Editing a minibinder against an archaeal MoaD/ThiS family protein

The target was a MoaD/ThiS family protein from Archaea, with this sequence: MIRVRCVGHIATSLGREALELDLEEILVGDLIERLRALAIEPGRVGFSRFNTLAMLEDGEAFVAGSKDRVLKTGESVVLIPFSHGG

The starting design was a 68-residue minibinder: SEEELYKLVKKTFEKVAKERGRPFSPSILQIIFDVLKVVVKIGGPKMTKKRIEKITEILANFLLDNEQ

Structure prediction before any mutation:
Amino acid sequence: MIRVRCVGHIATSLGREALELDLEEILVGDLIERLRALAIEPGRVGFSRFNTLAMLEDGEAFVAGSKDRVLKTGESVVLIPFSHGG
Amino acid sequence: SEEELYKLVKKTFEKVAKERGRPFSPSILQIIFDVLKVVVKIGGPKMTKKRIEKITEILANFLLDNEQ
Repeated sequence: MIRVRCVGHIATSLGREALELDLEEILVGDLIERLRALAIEPGRVGFSRFNTLAMLEDGEAFVAGSKDRVLKTGESVVLIPFSHGG
Repeated sequence: SEEELYKLVKKTFEKVAKERGRPFSPSILQIIFDVLKVVVKIGGPKMTKKRIEKITEILANFLLDNEQ
């Protein structure tokens, strides 16, 4: 299981604050796109890999689309949205 | 404290903006500060001053590179 914690409008868009994915691995950027497709209203999703900060258990953080970070089963990530001038 | 966090985030953002030759943007600073408040709350003791500065730099560089 890969554990995902969603904050702010990401959680609202998904209707939940936490998800567990039964995957061996996934790129953080692909995780974001999967979450966008799972949203209550996929055509009205305001978060993307370009306005989401990903933060790992060890405190490493990066903009979700800025690097090829692979999450593996047993890892956790926190997704924190930021606004870029609306 | 939130005041100490604001000062650290602001100082770091100003440094990045100056290094890149970009004007200081209060709206971008507010975006970064709002994110860092959440980062510190969730990260707890793992969020050292160095990590806060690094994340601020990451957001500042990204936001300045992609917008005005």

All structures and binding outcomes here are predictions from modeled complexes, and none was measured.

The first trial was p.Ile42Ala/p.Arg51Tyr/p.Glu67His, and the call for predicted binding was flat. In the binder's second helix, Ile42 had rested against target Met55 and Val78, whereas alanine made a backbone hydrogen bond to target Arg5. In the third helix, Tyr51 stayed against target Gly59 but lost arginine's hydrogen bonds to the backbone there and at Asp58. His67, in a loop, gave up a faint contact with target His84. New contacts elsewhere may have offset these losses. The starting design remained the baseline.

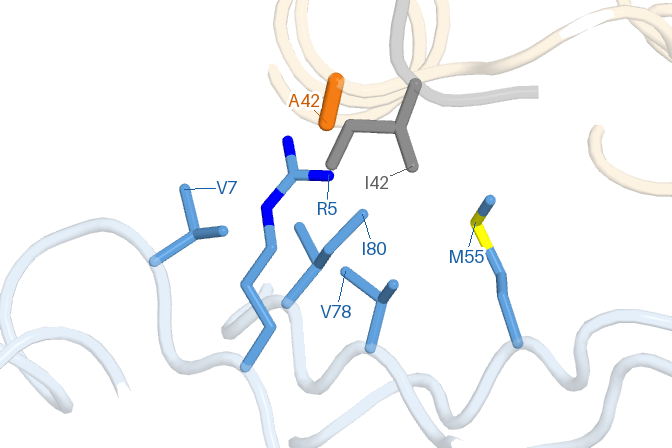
The p.Ile42Ala edit near target Arg5, Met55 and Val78, with the old side chain gray, the new one orange and target residues blue. These views use one predicted model apiece and draw its polar contacts as dashes; only those that persist from model to model count as bonds in the text.

Against the baseline, p.Ile31Thr was predicted to be equivalent. Ile31, in the second helix, had lain along target Phe82, Ser83 and His84. The smaller threonine reached only Phe82, which suggests that the rest of that contact contributed little.

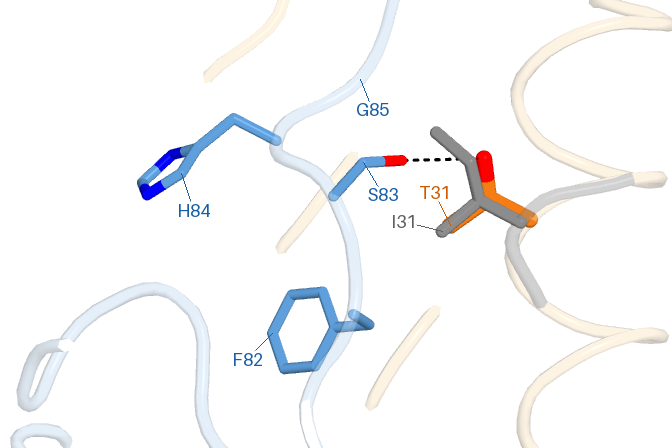
The p.Ile31Thr edit beside target Phe82, Ser83 and His84.

The p.Arg51Asn variant's modeled engagement with the target held steady. The shorter asparagine made no lasting contact, giving up the hydrogen bonds to the backbone of target Asp58 and Gly59. Exposed hydrogen bonds compete with water, which may explain why they were dispensable.

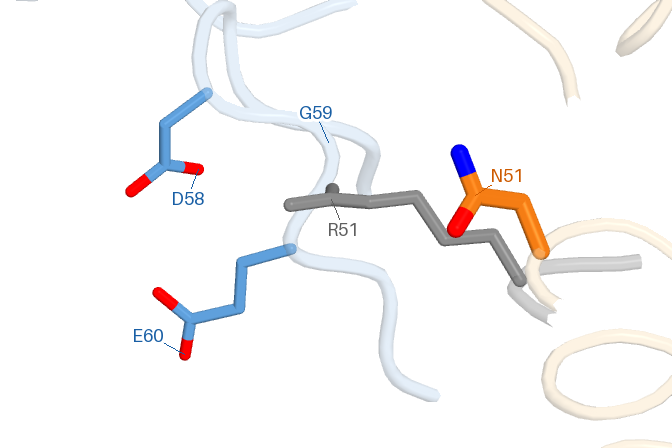
The p.Arg51Asn edit near target Asp58, Gly59 and Glu60.

For p.Ile42Met/p.Lys46Gln/p.Arg51Met, predicted binding came out level. Met42 kept a hydrophobic footing on target Val78 and exchanged Met55 for Val7. Gln46, in the loop between the second and third helices, lost lysine's light contact with target Glu57, and Met51 only grazed target Gly59. The baseline stayed as it was.

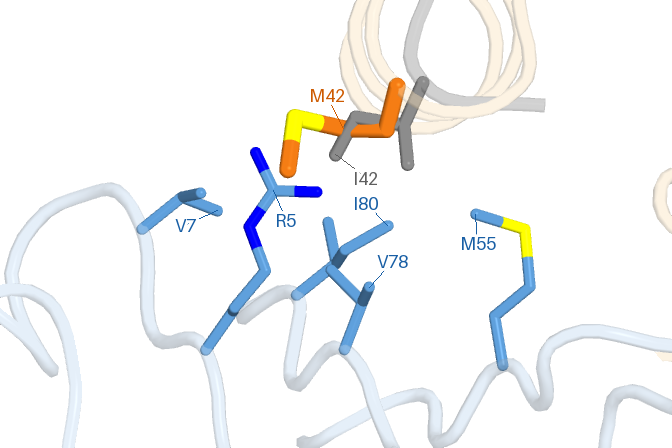
The p.Ile42Met edit among target Val7, Met55 and Val78.

Next came p.Ile31Tyr/p.Arg51Asn/p.Leu63Ile, computed to be worse than the baseline. Tyr31 added hydrogen bonds to the backbone of target Phe82, Ser83 and His84. In the third helix, however, Ile63 only brushed target Phe82, where leucine had met both Phe82 and His84. Since Asn51 alone had been neutral, the cost probably involved the other edits.

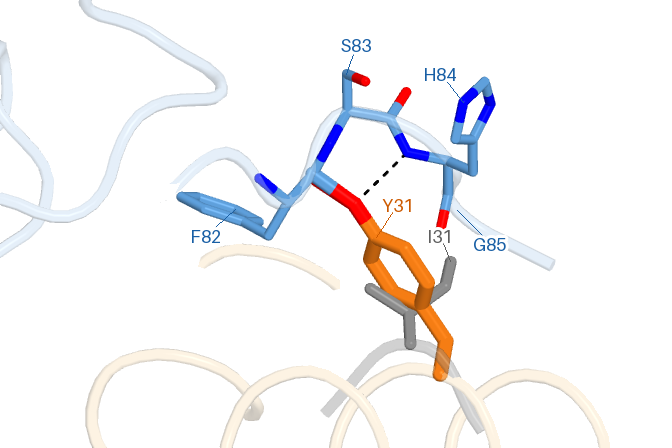
The p.Ile31Tyr edit alongside target Phe82, Ser83 and His84.

With p.Ile31Lys/p.Leu59Trp/p.Leu63Ile, expected engagement faded sharply. All three original side chains had pressed against target Phe82, and the variant could not be placed reliably on the target. Changing charge, bulk and branching around one aromatic ring may have disrupted the fit, though this trial could not separate the effects.

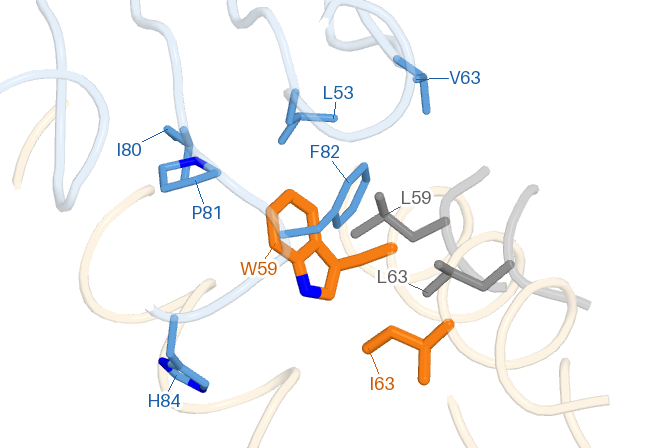
The p.Leu59Trp and p.Leu63Ile edits with target Leu53, Phe82 and His84.

The call for p.Ile31Phe/p.Ile42Tyr/p.Lys46Met was a steep drop in predicted binding. Phe31 touched target His84 but no longer Phe82, and binder Leu63 lost His84. Tyr42 lay against target Arg5, Val7 and Val78, away from Met55, while Met46 met target Asp58. The larger rings may have seated the second helix less well, but no edit was isolated.

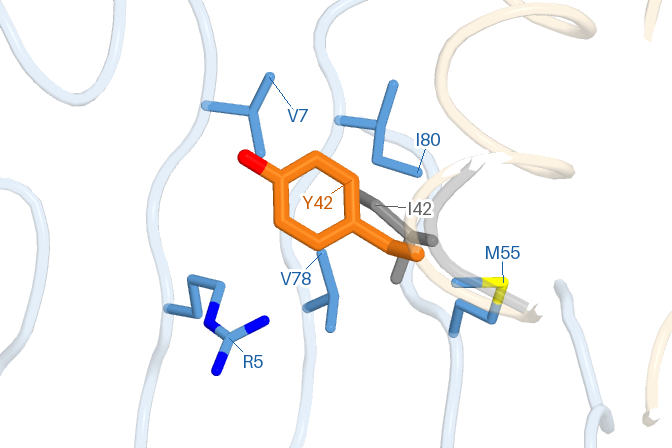
The p.Ile42Tyr edit among target Arg5, Val7, Met55 and Val78.

Relative to the baseline, p.Ser27Glu/p.Val35Thr/p.Ile55Thr was predicted to be better. Position 27, in the second helix, had no stable contact before or after. Thr35 in the same helix kept valine's contact with target Phe82, and Thr55 in the third kept isoleucine's with target Ala61. Binder Ile42 gained target Val7, and binder Arg51 formed a salt bridge with target Asp58 and reached Glu60. Threonine is branched like the residues it replaced and may have allowed a small resettling, although the credit belonged to the set. All three edits entered the baseline.

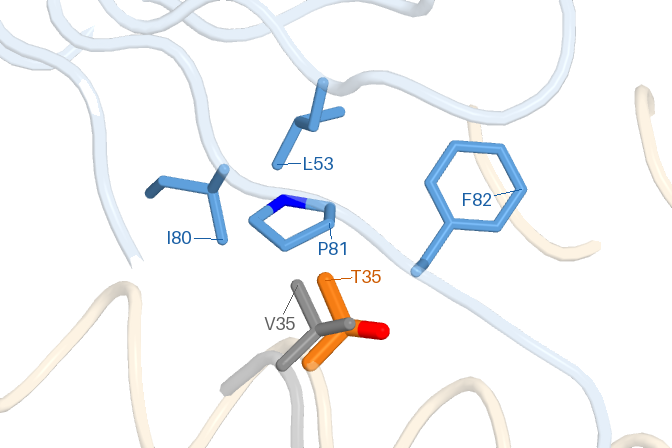
The p.Val35Thr edit near target Leu53, Ile80 and Phe82.

The p.Leu59Trp variant's predicted engagement fell a long way. Leu59, in the third helix, had nestled against target Leu53 and Phe82, and with tryptophan there was no trustworthy bound arrangement. The ring was probably too large for the space, which could also account for the earlier result with Trp59.

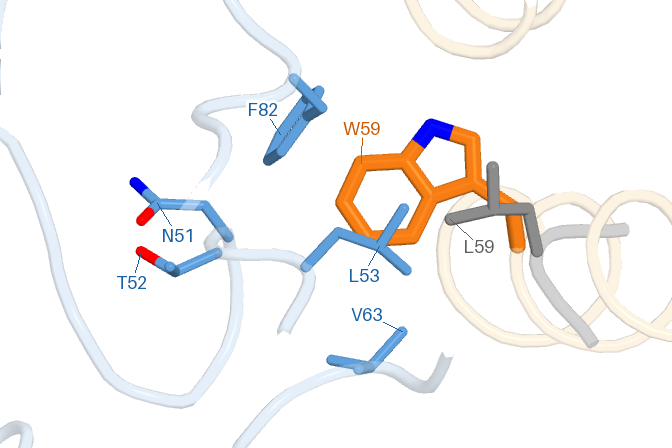
The p.Leu59Trp edit beside target Leu53 and Phe82.

For p.Val39Thr/p.Lys46Ala/p.Leu63Asn, modeled binding was far down. In the second helix, Thr39 sat more firmly than valine against target Leu53, Met55 and Ile80. Ala46 lost a hydrogen bond to the backbone of target Glu57 and touched Asp58. Asn63 left target Phe82, as did binder Ile31, while binder Leu59 lost target Leu53. Thinner hydrophobic cover around Phe82 was a plausible cause, though not a proven one.

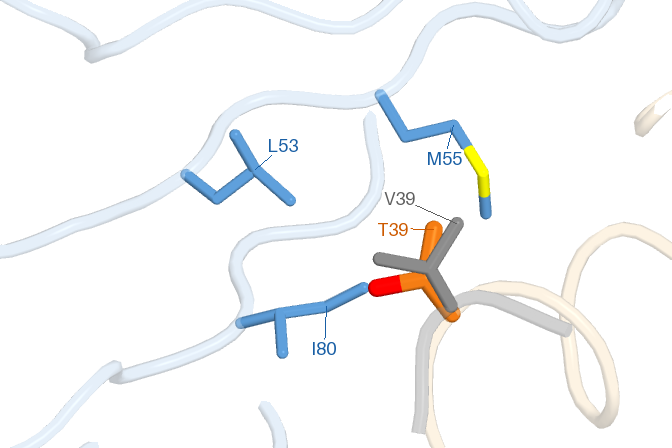
The p.Val39Thr edit facing target Leu53, Met55 and Ile80.

The p.Arg51His edit and the baseline were computed to be about equal. Histidine replaced the salt bridge to target Asp58 with a hydrogen bond to its backbone, kept Gly59 and lost Glu60. The salt bridge therefore seemed unlikely to explain the earlier gain by itself. Arginine stayed.

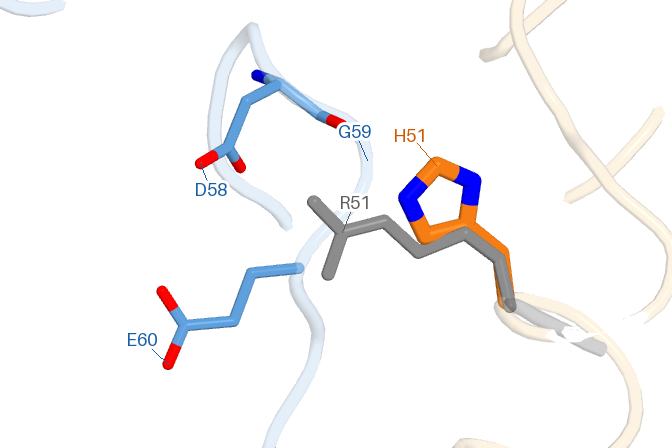
The p.Arg51His edit near target Asp58, Gly59 and Glu60.

With p.Gly43Met, engagement was expected to remain much the same. This glycine in the second helix had just reached target Met55, and methionine skimmed Met55, Leu56, Glu57 and Gly59 without settling on any. Elsewhere, binder Val39 gained target Met55 as Ile42 lost it, and the Arg51 salt bridge disappeared. The edit was not kept.

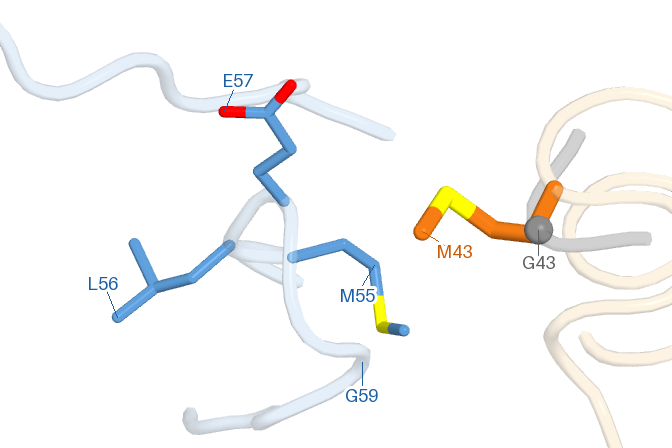
The p.Gly43Met edit beside target Met55, Leu56, Glu57 and Gly59.

The call for p.Phe62His was that predicted binding went up. The binder's Phe62, in the third helix, had sat against target Phe50, Val63 and Phe82. Histidine kept those contacts and added a hydrogen bond to the backbone of Phe50, while binder Lys46 gained contact with target Asp58. A flat ring with polar nitrogens apparently suited a site offering both hydrophobic surface and an accessible backbone. His62 joined the baseline.

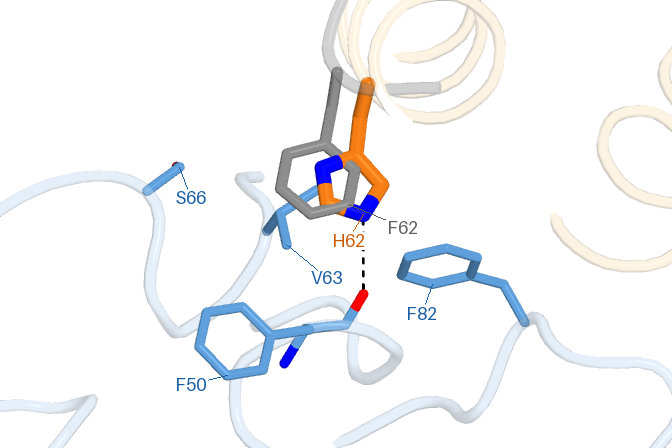
The p.Phe62His edit among target Phe50, Val63 and Phe82.

Compared with that baseline, p.Val39Ala was modeled as better. Valine had only grazed target Leu53, Met55 and Ile80, and alanine still brushed the latter two. Meanwhile, binder Thr35 gained target Leu53 and binder Met47 gained target Met55, although Lys46 lost its hydrogen bond to target Glu57. Trimming the side chain may have let its neighbors settle closer. Ala39 was carried forward.

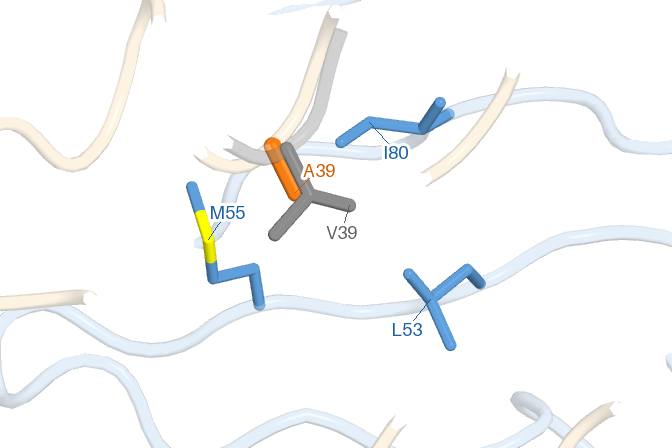
The p.Val39Ala edit facing target Leu53, Met55 and Ile80.

The p.Val38Thr variant's predicted engagement was essentially unchanged. Both side chains rested on target Ile80 from the second helix. They are similar in shape, and the added hydroxyl brought no evident benefit or cost, so valine stayed.

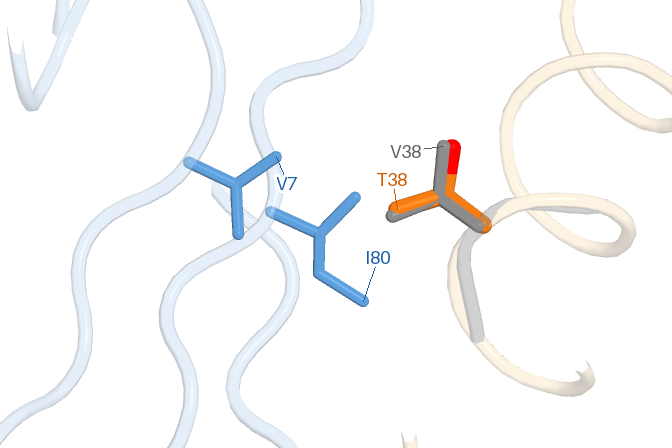
The p.Val38Thr edit near target Val7 and Ile80.

For p.Ile58Pro, computed binding was down. Ile58, in the third helix, had lightly touched target Ala61, Phe62 and Val63. Proline lost those contacts, and neighboring Leu59 came away from target Leu53. Proline cannot donate a helical backbone hydrogen bond, so it may have distorted the helix.

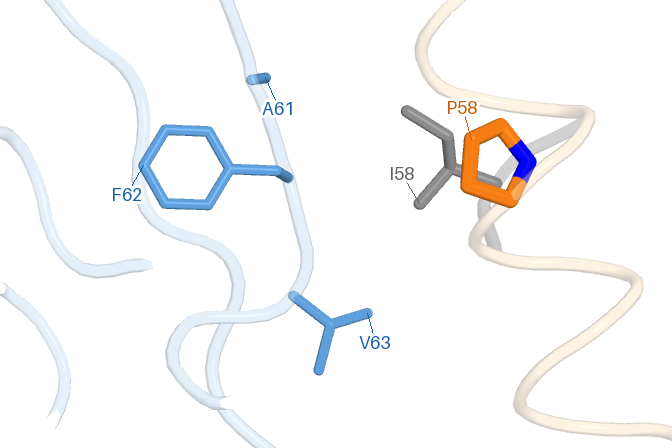
The p.Ile58Pro edit near target Ala61, Phe62 and Val63.

Set against the baseline, p.Lys46Asn was predicted to be equivalent. Asparagine kept lysine's contact with target Asp58 and added a hydrogen bond to the backbone of Glu57. A positive charge seemed unnecessary here despite those acidic neighbors, and the edit was not adopted.

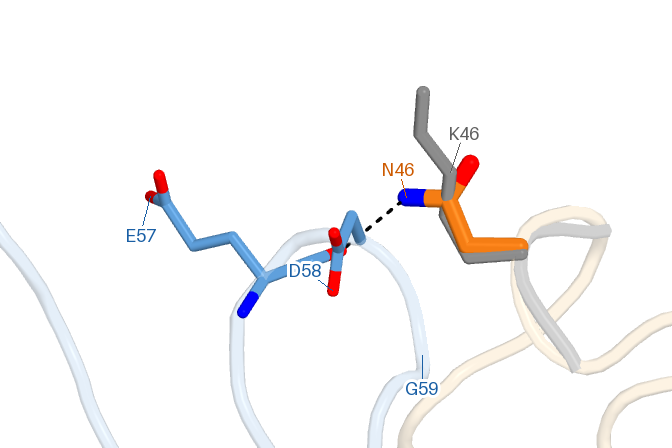
The p.Lys46Asn edit beside target Glu57 and Asp58.

Modeled engagement held level for p.Ile58Ala. Of isoleucine's faint contacts, only the one with target Val63 survived, and binder Lys46 regained its hydrogen bond to target Glu57. Because helix-friendly alanine was tolerated, proline's cost more likely came from the backbone than from lost side-chain contact. The baseline kept isoleucine.

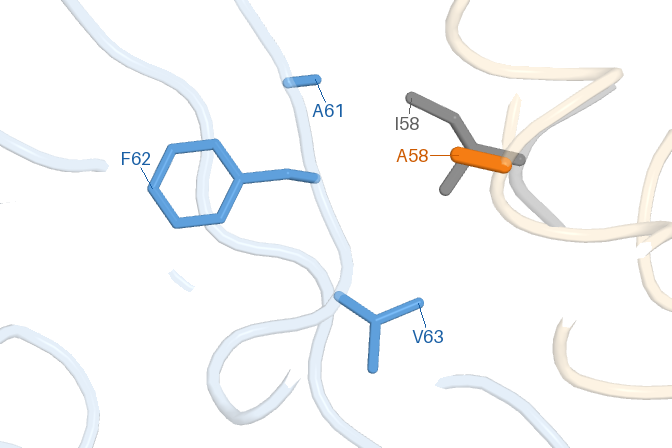
The p.Ile58Ala edit near target Ala61, Phe62 and Val63.

The call for p.Thr35Ser/p.Ala39Phe/p.Ile58Arg was a large fall in predicted binding. Ser35 lost threonine's firm contact with target Leu53 and Phe82, while bulky Phe39 pressed against target Met55, Ala61 and Ile80. Arg58 made a salt bridge to target Glu60 and a hydrogen bond to the backbone of Ala61, but sat near the like charge of target Lys67. Binder Met47 lost target Met55, a contact gained with Ala39. Crowding, looser packing and repulsion could each have contributed.

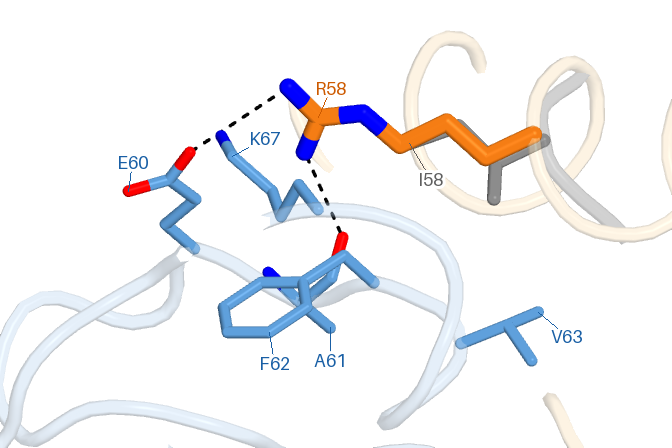
The p.Ile58Arg edit among target Glu60, Ala61, Phe62 and Lys67.

The best design overall carried p.Ser27Glu/p.Val35Thr/p.Val39Ala/p.Ile55Thr/p.Phe62His. It had a confidently modeled interface and was predicted to bind far better than the start.

Its sequence was: SEEELYKLVKKTFEKVAKERGRPFSPEILQIIFDTLKVAVKIGGPKMTKKRIEKTTEILANHLLDNEQ

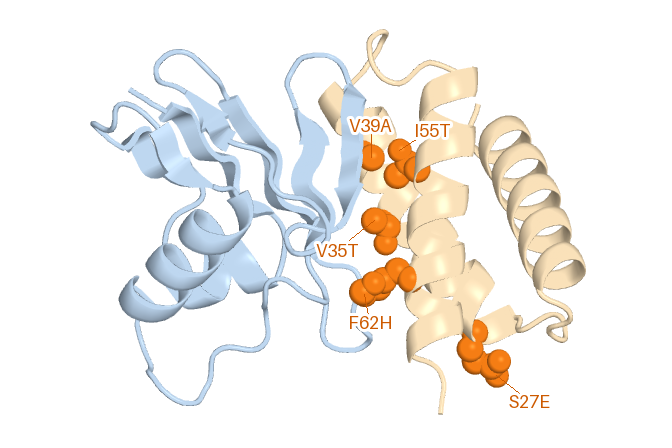
The final complex, with the target pale blue, the binder pale orange and side chains that differ from the start as orange spheres.

For this target, the predictions favored close cover of Phe82 and the neighboring hydrophobic strands by moderately sized side chains. Binder Ile31, Thr35, Leu59, His62 and Leu63 surrounded target Phe82. Leucine suited position 59, and histidine at 62 combined ring packing with a hydrogen bond to the target backbone. Leucine also looked the safest choice at 63, though it was never changed alone. Along the strands, the predictions favored threonines at binder positions 35 and 55, introduced together with Glu27, and a small alanine at 39. Valine or threonine at 38 covered target Ile80, while binder Ile42 and Met47 covered target Met55. Binder positions 46 and 51, facing the target's acidic loop, tolerated other polar side chains, and salt bridges there seemed optional.

The clearest things to avoid were tryptophan at binder position 59 and proline at 58. Large aromatics at 31, 39 or 42 appeared only in combinations predicted to bind worse, so they also deserved caution. Overall, the predictions favored a snug fit over added bulk.